# Side-chain swaps in a minibinder for the YcgL domain protein HDN1F_33620

The target was the YcgL domain-containing protein HDN1F_33620 from Pseudomonadota.

Target sequence: MLLCSIYKSPKKEGMYLYVPRKELFAKVPEALMDAFGRPAHVMDMLLQPGKKLANADIDKVMAEVREKGFYLQMPPVSDENLLDRHRRS

Starting minibinder sequence: STPEEDIIAELKEVLASNGAHAEIIIGLLADRYKNNVPGMSAKEARKEAKSNFEDDMRELRELLAEVLAQ

Backbone model:
């Protein structure tokens, strides 16, 4: 389980960033932070297996936060999914 | 402090902060639904956001209770 903070992007509508509550943005690349803009805090929440997230896979979110130090939730994209869309759930 | 005391303090801080800002948080969560779930009305988005916020708070309270019982 992980205690995470969720931030909203002021520049990119529908883009959210999950970070560990204690580390925040320490492992987020500078280029990503520049594109994301000044983060607006949404809430802190507990992430654990089986949790249902709006428009995200809990197992993927937890793995990325643990491995990379953040998870970037992109807004829904229907027509430009050639790079990442092709995986069975 | 012990690891158990540290997690108890952290959970209490999260619960207090989320509770103090509940209406603001529900509004921000509703915006996330409206932006990320095509076709969802503002009323539906707020209903889902409130339900999910309440679930998140319950999960935090349940974990706190488990740690305190140990």
């Amino acid at each position: 389980m992980l205690l995470c903070s969720i931030y909203k992007s002021p520049k990119k509508e529908g883009m959210y960033l999950y970070v560990p509550r204690k580390e925040l943005f320490a492992k987020v690349p500078e280029a990503l932070m520049d594109a994301f803009g000044r983060p607006a805090h949404v809430m802190d929440m507990l992430l654990q297996p089986g949790k249902k997230l709006a428009n995200a896979d809990i197992d993927k979110v937890m793995a990325e936060v643990r491995e990379k130090g953040f998870y970037l939730q992109m807004p829904p994209v229907s027509d430009e999914n050639l790079l990442d869309r092709h995986r069975r759930s | 402090s012990t690891p158990e005391e540290d997690i108890i303090a952290e959970l209490k801080e999260v619960l207090a902060s989320n509770g103090a800002h509940a209406e603001i948080i529900i509004g921000l969560l509703a915006d996330r639904y409206k932006n990320n779930v095509p076709g969802m009305s503002a009323k539906e988005a707020r209903k889902e956001a409130k339900s999910n916020f309440e679930d998140d708070m319950r999960e935090l309270r349940e974990l706190l209770a488990e740690v305190l019982a140990q």

Every structure and every effect on binding described here was predicted by computation, and none was measured.

## Polar contacts of the two helices

The first step, E59D, left predicted binding unchanged from the starting design, which served as the reference until a variant outperformed it. Glu59, in the binder's second helix, formed a salt bridge with target Lys51, and the shorter aspartate did the same. Either acid apparently reached the lysine, and the reference kept its glutamate.

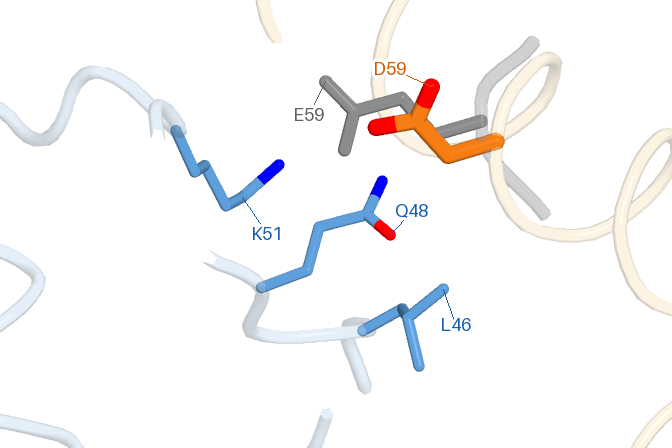
The E59D swap, with the old side chain in gray, the new one in orange, and target Leu46, Gln48 and Lys51 in blue. The close-ups each come from a single predicted structure, whose polar contacts are dashed; the text goes by what most predictions agree on, which may be fewer bonds.

N18L was predicted to be strongly deleterious. In the binder's first helix, Asn18 had made a hydrogen bond to the backbone of target Asp44. Leucine is similar in size but has no polar group to offer a backbone, which may explain why the variant could not be placed reliably on the target.

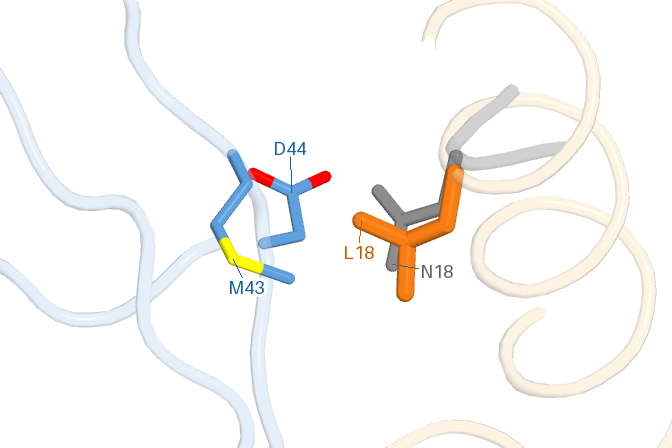
N18L laid onto the earlier design's pose, beside target Met43 and Asp44.

With E13R, predicted binding was reduced. The swap reversed the charge of a first-helix glutamate that had formed a salt bridge with target Arg21, and no trustworthy model of the complex emerged. An attraction had probably become a repulsion between arginines.

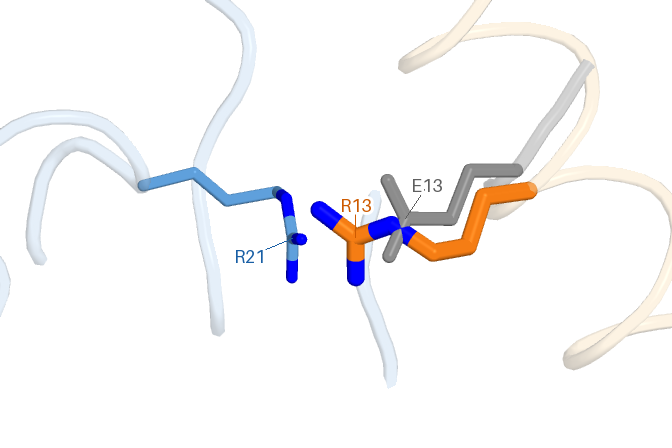
E13R next to target Arg21.

D56P also came out behind in the prediction. Binder Asp56 had rested against target Met43 and Met45 while pairing with Lys51, whereas the variant's binding geometry was uncertain. Proline carries no charge and lacks the backbone amide hydrogen that a helix uses, so it may have both removed the salt bridge and distorted the second helix.

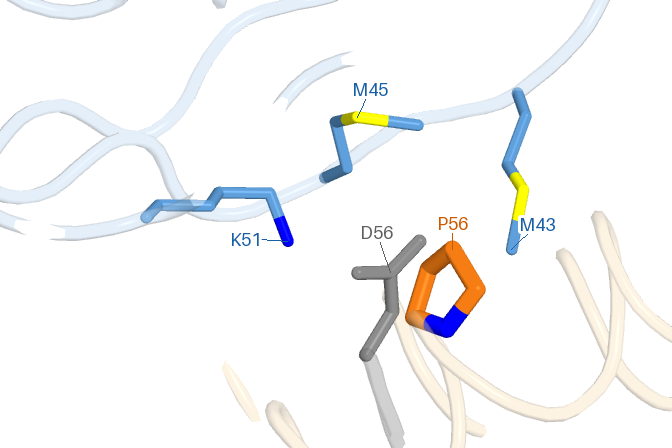
D56P with target Met43, Met45 and Lys51.

## The first helix against the target's strands

The paired swaps L29I/N36Q were predicted to be neutral and were not kept. Binder Leu29 had touched target Val42 and Met43, but isoleucine reached only Met43. Binder Asn36 had lain against target Asn55 and Pro76, while the longer glutamine hydrogen-bonded to Asn55, Gln73 and the backbones of Gly14 and Met74. A gain at one position could have masked a loss at the other, though this step alone could not show it.

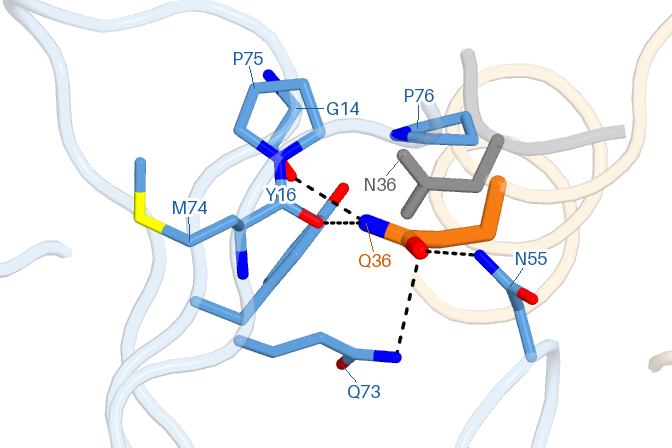
N36Q among target Gly14, Tyr16, Asn55, Gln73, Met74 and Pro76.

I25M made no appreciable difference to predicted binding. Both the branched isoleucine and the flexible methionine leaned on target Met43, suggesting that this nonpolar contact tolerated some variation in shape. The binder retained Ile25.

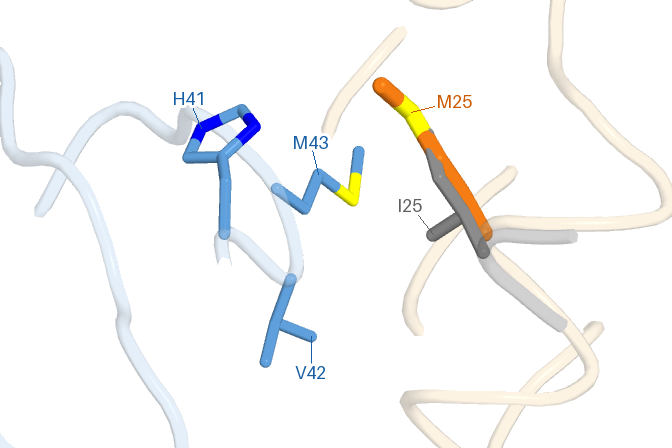
I25M alongside target His41, Val42 and Met43.

L11H/R32M was predicted to boost binding greatly and became the new reference. Binder Arg32 had contacted target Tyr16 and hydrogen-bonded to Tyr18, whereas methionine nestled against Ile6 and both tyrosines. An uncharged, pliable chain plausibly suited this aromatic and aliphatic patch better. Binder His11, meanwhile, settled against target Leu3, which leucine had only grazed.

Other contacts shifted too. Binder Val14 reached target Leu3, binder Asn35 bonded to target Tyr16, and binder Asn36 traded its packing against target Asn55 and Pro76 for a hydrogen bond to the Gly14 backbone. Because the swaps came together, neither could be given sole credit.

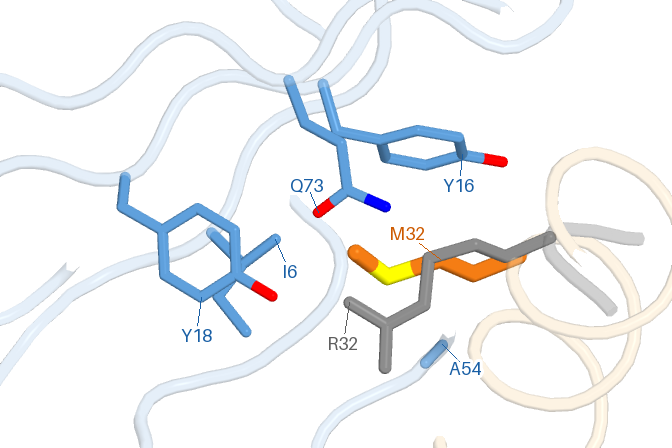
R32M with target Ile6, Tyr16, Tyr18, Ala54 and Gln73.

The next variant, M32T, was expected to be a much weaker binder than this reference. It yielded no dependable bound structure, but short, β-branched threonine seemed unlikely to span target Ile6, Tyr16 and Tyr18 as methionine had. The result showed that position 32 mattered without settling what binder His11 contributed.

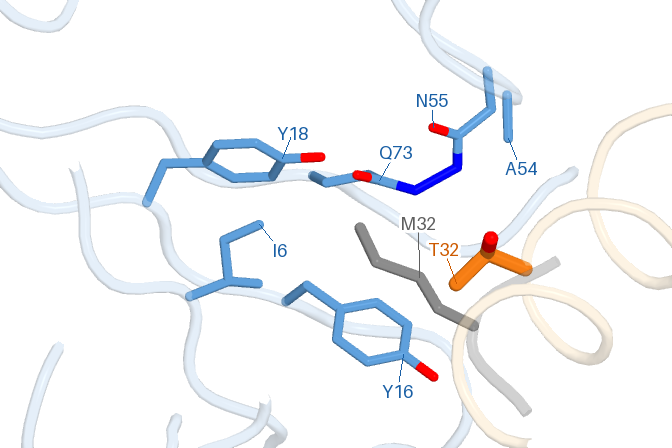
M32T near target Ile6, Tyr16, Tyr18 and Ala54.

## Contacts around target Lys52 and Arg21

Y33H/E48N came out far behind in the prediction. Histidine preserved the contact of binder Tyr33 with target Ala54, but asparagine gave up the salt bridge from binder Glu48, in the second helix, to target Lys52. Other losses included the bond from binder Asn52 to that lysine's backbone and the contact of binder Asp56 with target Met45. The missing charge, the smaller ring or both could have been responsible.

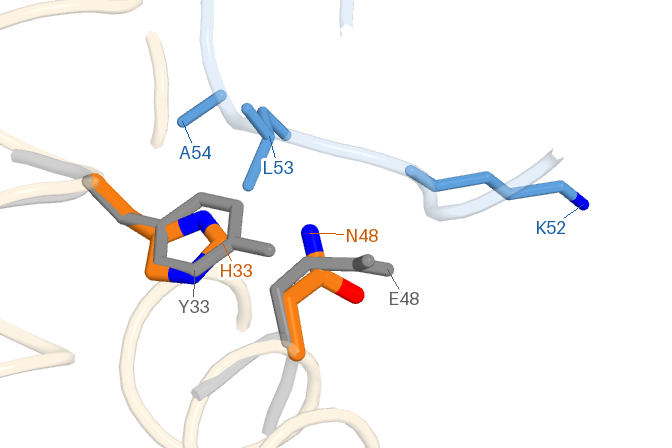
Y33H/E48N beside target Lys52, Leu53 and Ala54.

Predicted binding was also sharply reduced by E10Y/N52E, and the variant had no reliable placement on the target. Binder Glu10 had touched target Leu3 and Lys22 and paired with Arg21, while binder Asn52 had bonded to the backbone of target Lys52. Tyrosine removed an acid from a basic patch, and glutamate replaced a neutral amide with a longer, charged group. Either change might have been costly.

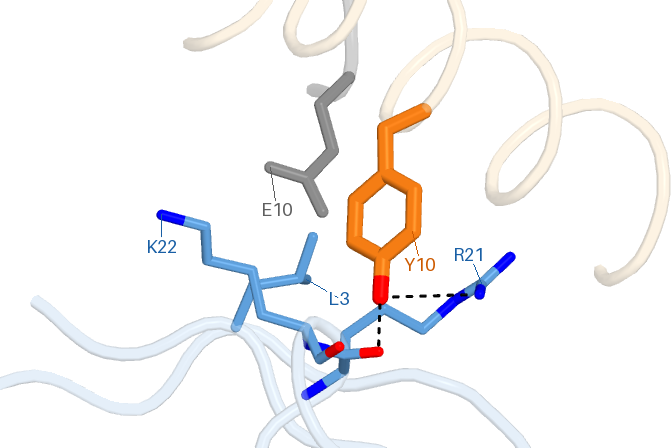
E10Y with target Leu3, Arg21 and Lys22.

V14I was predicted to diminish binding markedly. Isoleucine met the same target residues as valine, namely Leu3, Arg21 and Asp44, so the local contacts did not explain the result. On the other helix, binder Asp56 lost its hold on target Met45 and Leu46, and binder Glu59 its hydrogen bond to target Gln48. The extra methyl group may have been hard to accommodate.

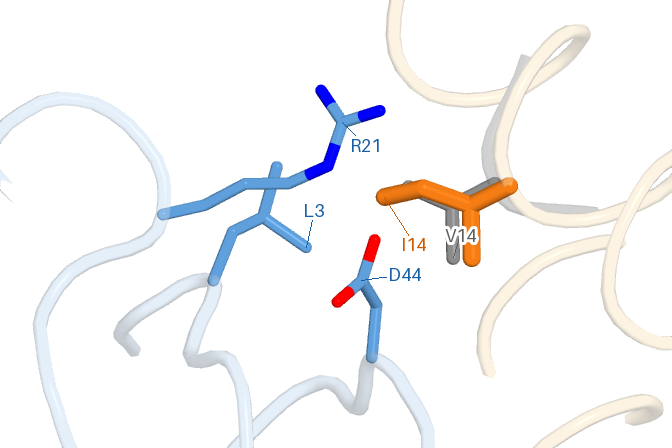
V14I among target Leu3, Arg21 and Asp44.

## Along the length of the first helix

N36Q, this time on its own, improved predicted binding and joined L11H/R32M in the reference. At the end of the first helix, Asn36 had touched target Tyr16, bonded to the Gly14 backbone and used its own backbone to bond to target Asn55. Glutamine kept all of this and added hydrogen bonds to target Asn55, Gln73 and the Met74 backbone. Its extra methylene probably brought the amide within reach of these partners.

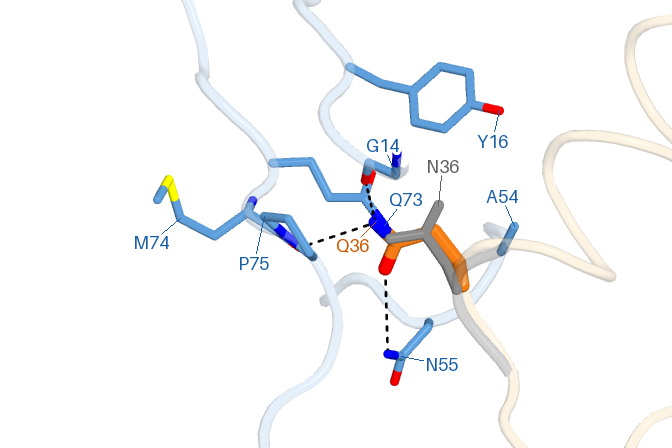
N36Q with target Gly14, Tyr16, Asn55, Gln73 and Met74.

E10W was expected to give a far weaker binder. In the reference, binder Glu10 lay against target Leu3, Arg21 and Lys22 and formed a salt bridge with the arginine. Tryptophan touched only Lys22, and binder Val14 also lost contact with target Arg21. This single swap suggested that a bulky, neutral ring was a poor substitute for the acid, consistent with the earlier tyrosine variant.

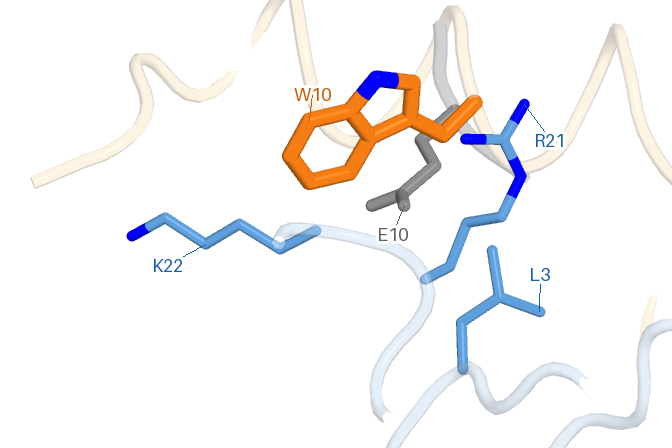
E10W beside target Leu3, Arg21 and Lys22.

Taken alone, L29I was predicted to be highly deleterious. Both isomers contacted target Met43, and the only other change was a new contact between binder Asn35 and target Gly14, which offered no explanation. Branching next to the backbone may have fitted the helix less well. Such a penalty could have offset the benefit of N36Q in the earlier neutral pair, although that comparison used a different reference.

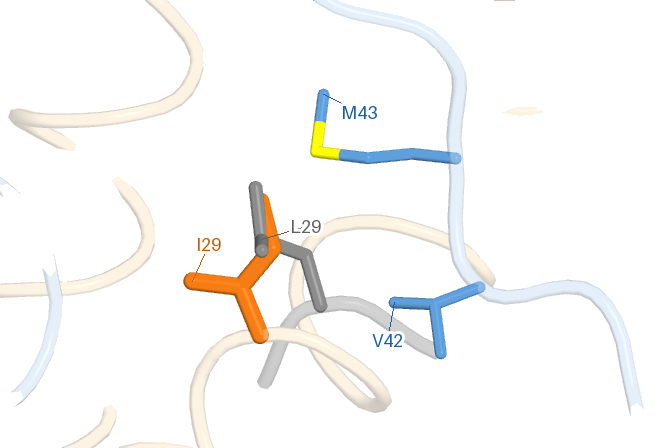
L29I next to target Val42 and Met43.

Predicted binding was unchanged by D6E. Near the start of the first helix, Asp6 had scarcely reached target Lys22, whereas glutamate formed a salt bridge with it. Ion pairs at the edge of an interface compete with water, which may be why this one brought no clear benefit. The swap was not carried forward.

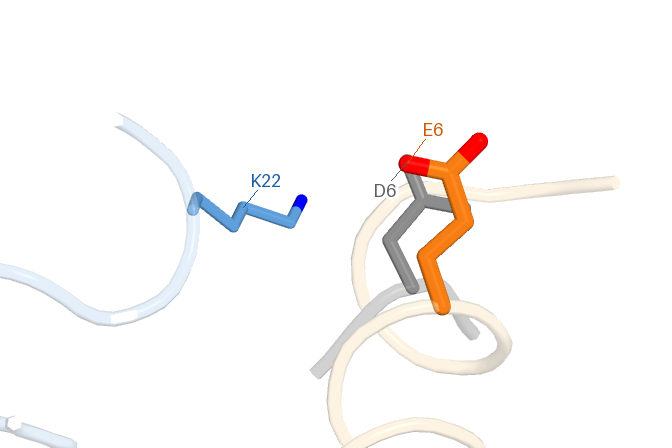
D6E with target Lys22.

V14I, repeated in the reference that now carried Gln36, again came out far behind in the prediction. Contacts with target Leu3, Arg21 and Asp44 persisted, and this time nothing was lost elsewhere. The second-helix losses seen earlier were therefore unlikely to be the general cause, and a tight limit on size at position 14 fitted both results better.

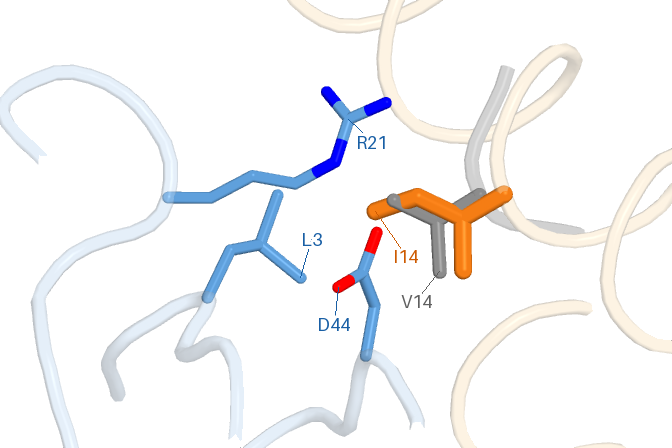
V14I facing target Leu3, Arg21 and Asp44.

V14I/Q36R greatly reduced predicted binding as well. Isoleucine kept valine's partners, while arginine retained glutamine's hydrogen bonds to target Gly14, Gln73 and Met74 but no longer bonded to Asn55. Binder Met32 also lost contact with target Ile6 and Tyr18. Since V14I alone had carried a large penalty, the arginine's share could not be judged.

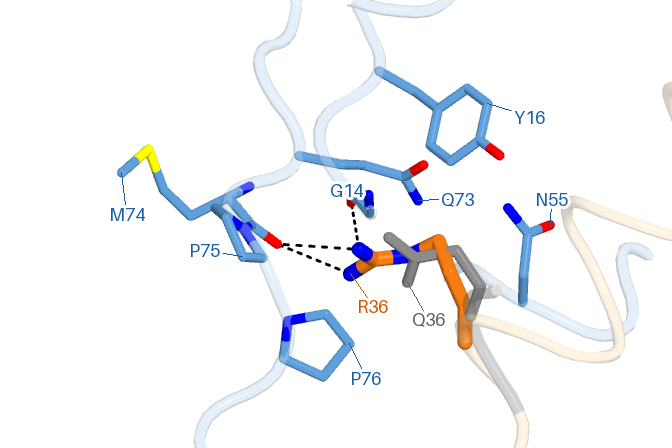
Q36R among target Gly14, Tyr16, Asn55, Gln73 and Met74.

## Nonpolar surfaces at target Met45 and Tyr16

N52L was predicted to be beneficial and was added to the reference. The second-helix asparagine had hydrogen-bonded to the backbone of target Lys52, whereas leucine lay against target Met45. Covering the methionine's nonpolar surface apparently outweighed the lost bond. The same exchange had fared very differently at binder position 18, suggesting that its value depended on what the leucine could reach.

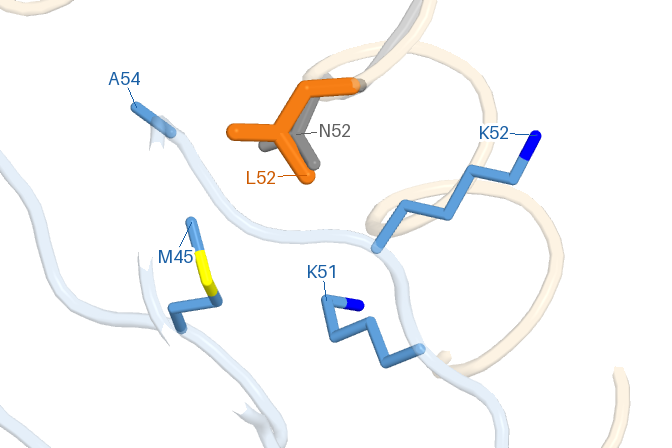
N52L with target Met45, Lys51, Lys52 and Ala54.

M32Y/Q36R was predicted to diminish binding severely. Binder Met32 had contacted target Ile6, Tyr16, Tyr18 and Ala54. Tyrosine gave up the packing against Ile6 and Tyr18, forming hydrogen bonds to Tyr18 and the Ala54 backbone instead. Binder Arg36 bonded to the target's backbone but lacked glutamine's bonds to the side chains of target Asn55 and Gln73. Poorer nonpolar packing, the loss of the amide or both may have accounted for the outcome.

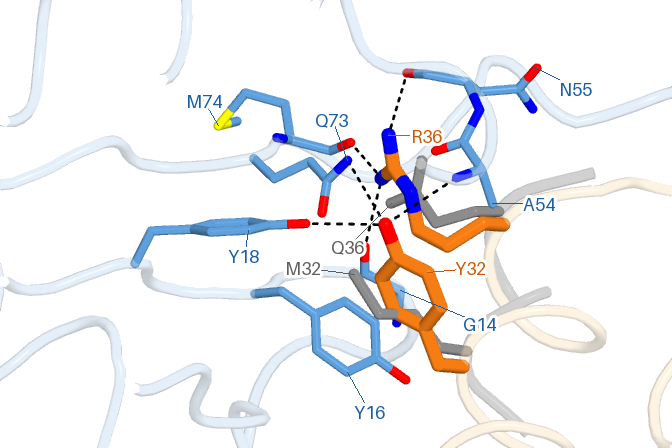
M32Y/Q36R amid target Gly14, Tyr16, Tyr18, Ala54, Asn55, Gln73 and Met74.

## The interface as a whole

The best design carried L11H/R32M/N36Q/N52L. Its complex was modelled with confidence, and it was expected to be a much stronger binder than the starting design.

Final sequence: STPEEDIIAEHKEVLASNGAHAEIIIGLLADMYKNQVPGMSAKEARKEAKSLFEDDMRELRELLAEVLAQ

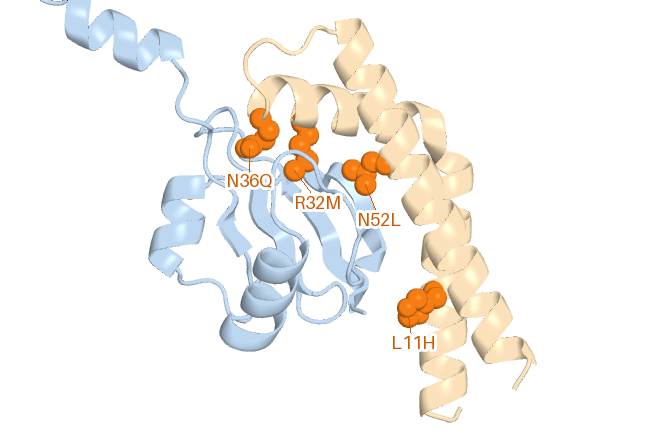
The final complex, with the target in pale blue, the binder in pale orange and the side chains that differ from the start as orange spheres.

The predictions favored a binder with flexible, nonpolar Met32 against the target's Ile6, Tyr16 and Tyr18, and the long amide of Gln36 among the target's Gly14, Asn55, Gln73 and Met74. They also favored leucine at binder positions 29 and 52, against target Met43 and Met45 respectively, and a compact valine at position 14. Binder His11 lay against target Leu3, but its separate value remained untested.

Around these contacts, the preferred binder kept acidic Glu10 and Glu13 facing target Arg21, Asp56 facing target Lys51, and the amide of Asn18 at the backbone of target Asp44. Positions 6 and 59 accepted either acid, and position 25 accepted isoleucine or methionine.

The predictions disfavored a large aromatic ring at binder position 10, a positive charge at 13, isoleucine at 14 or 29, leucine at 18, threonine at 32 and proline at 56. Tyr32, His33, Arg36, Asn48 and Glu52 appeared in the binder only within unfavorable pairs of swaps, so the case against each was less certain.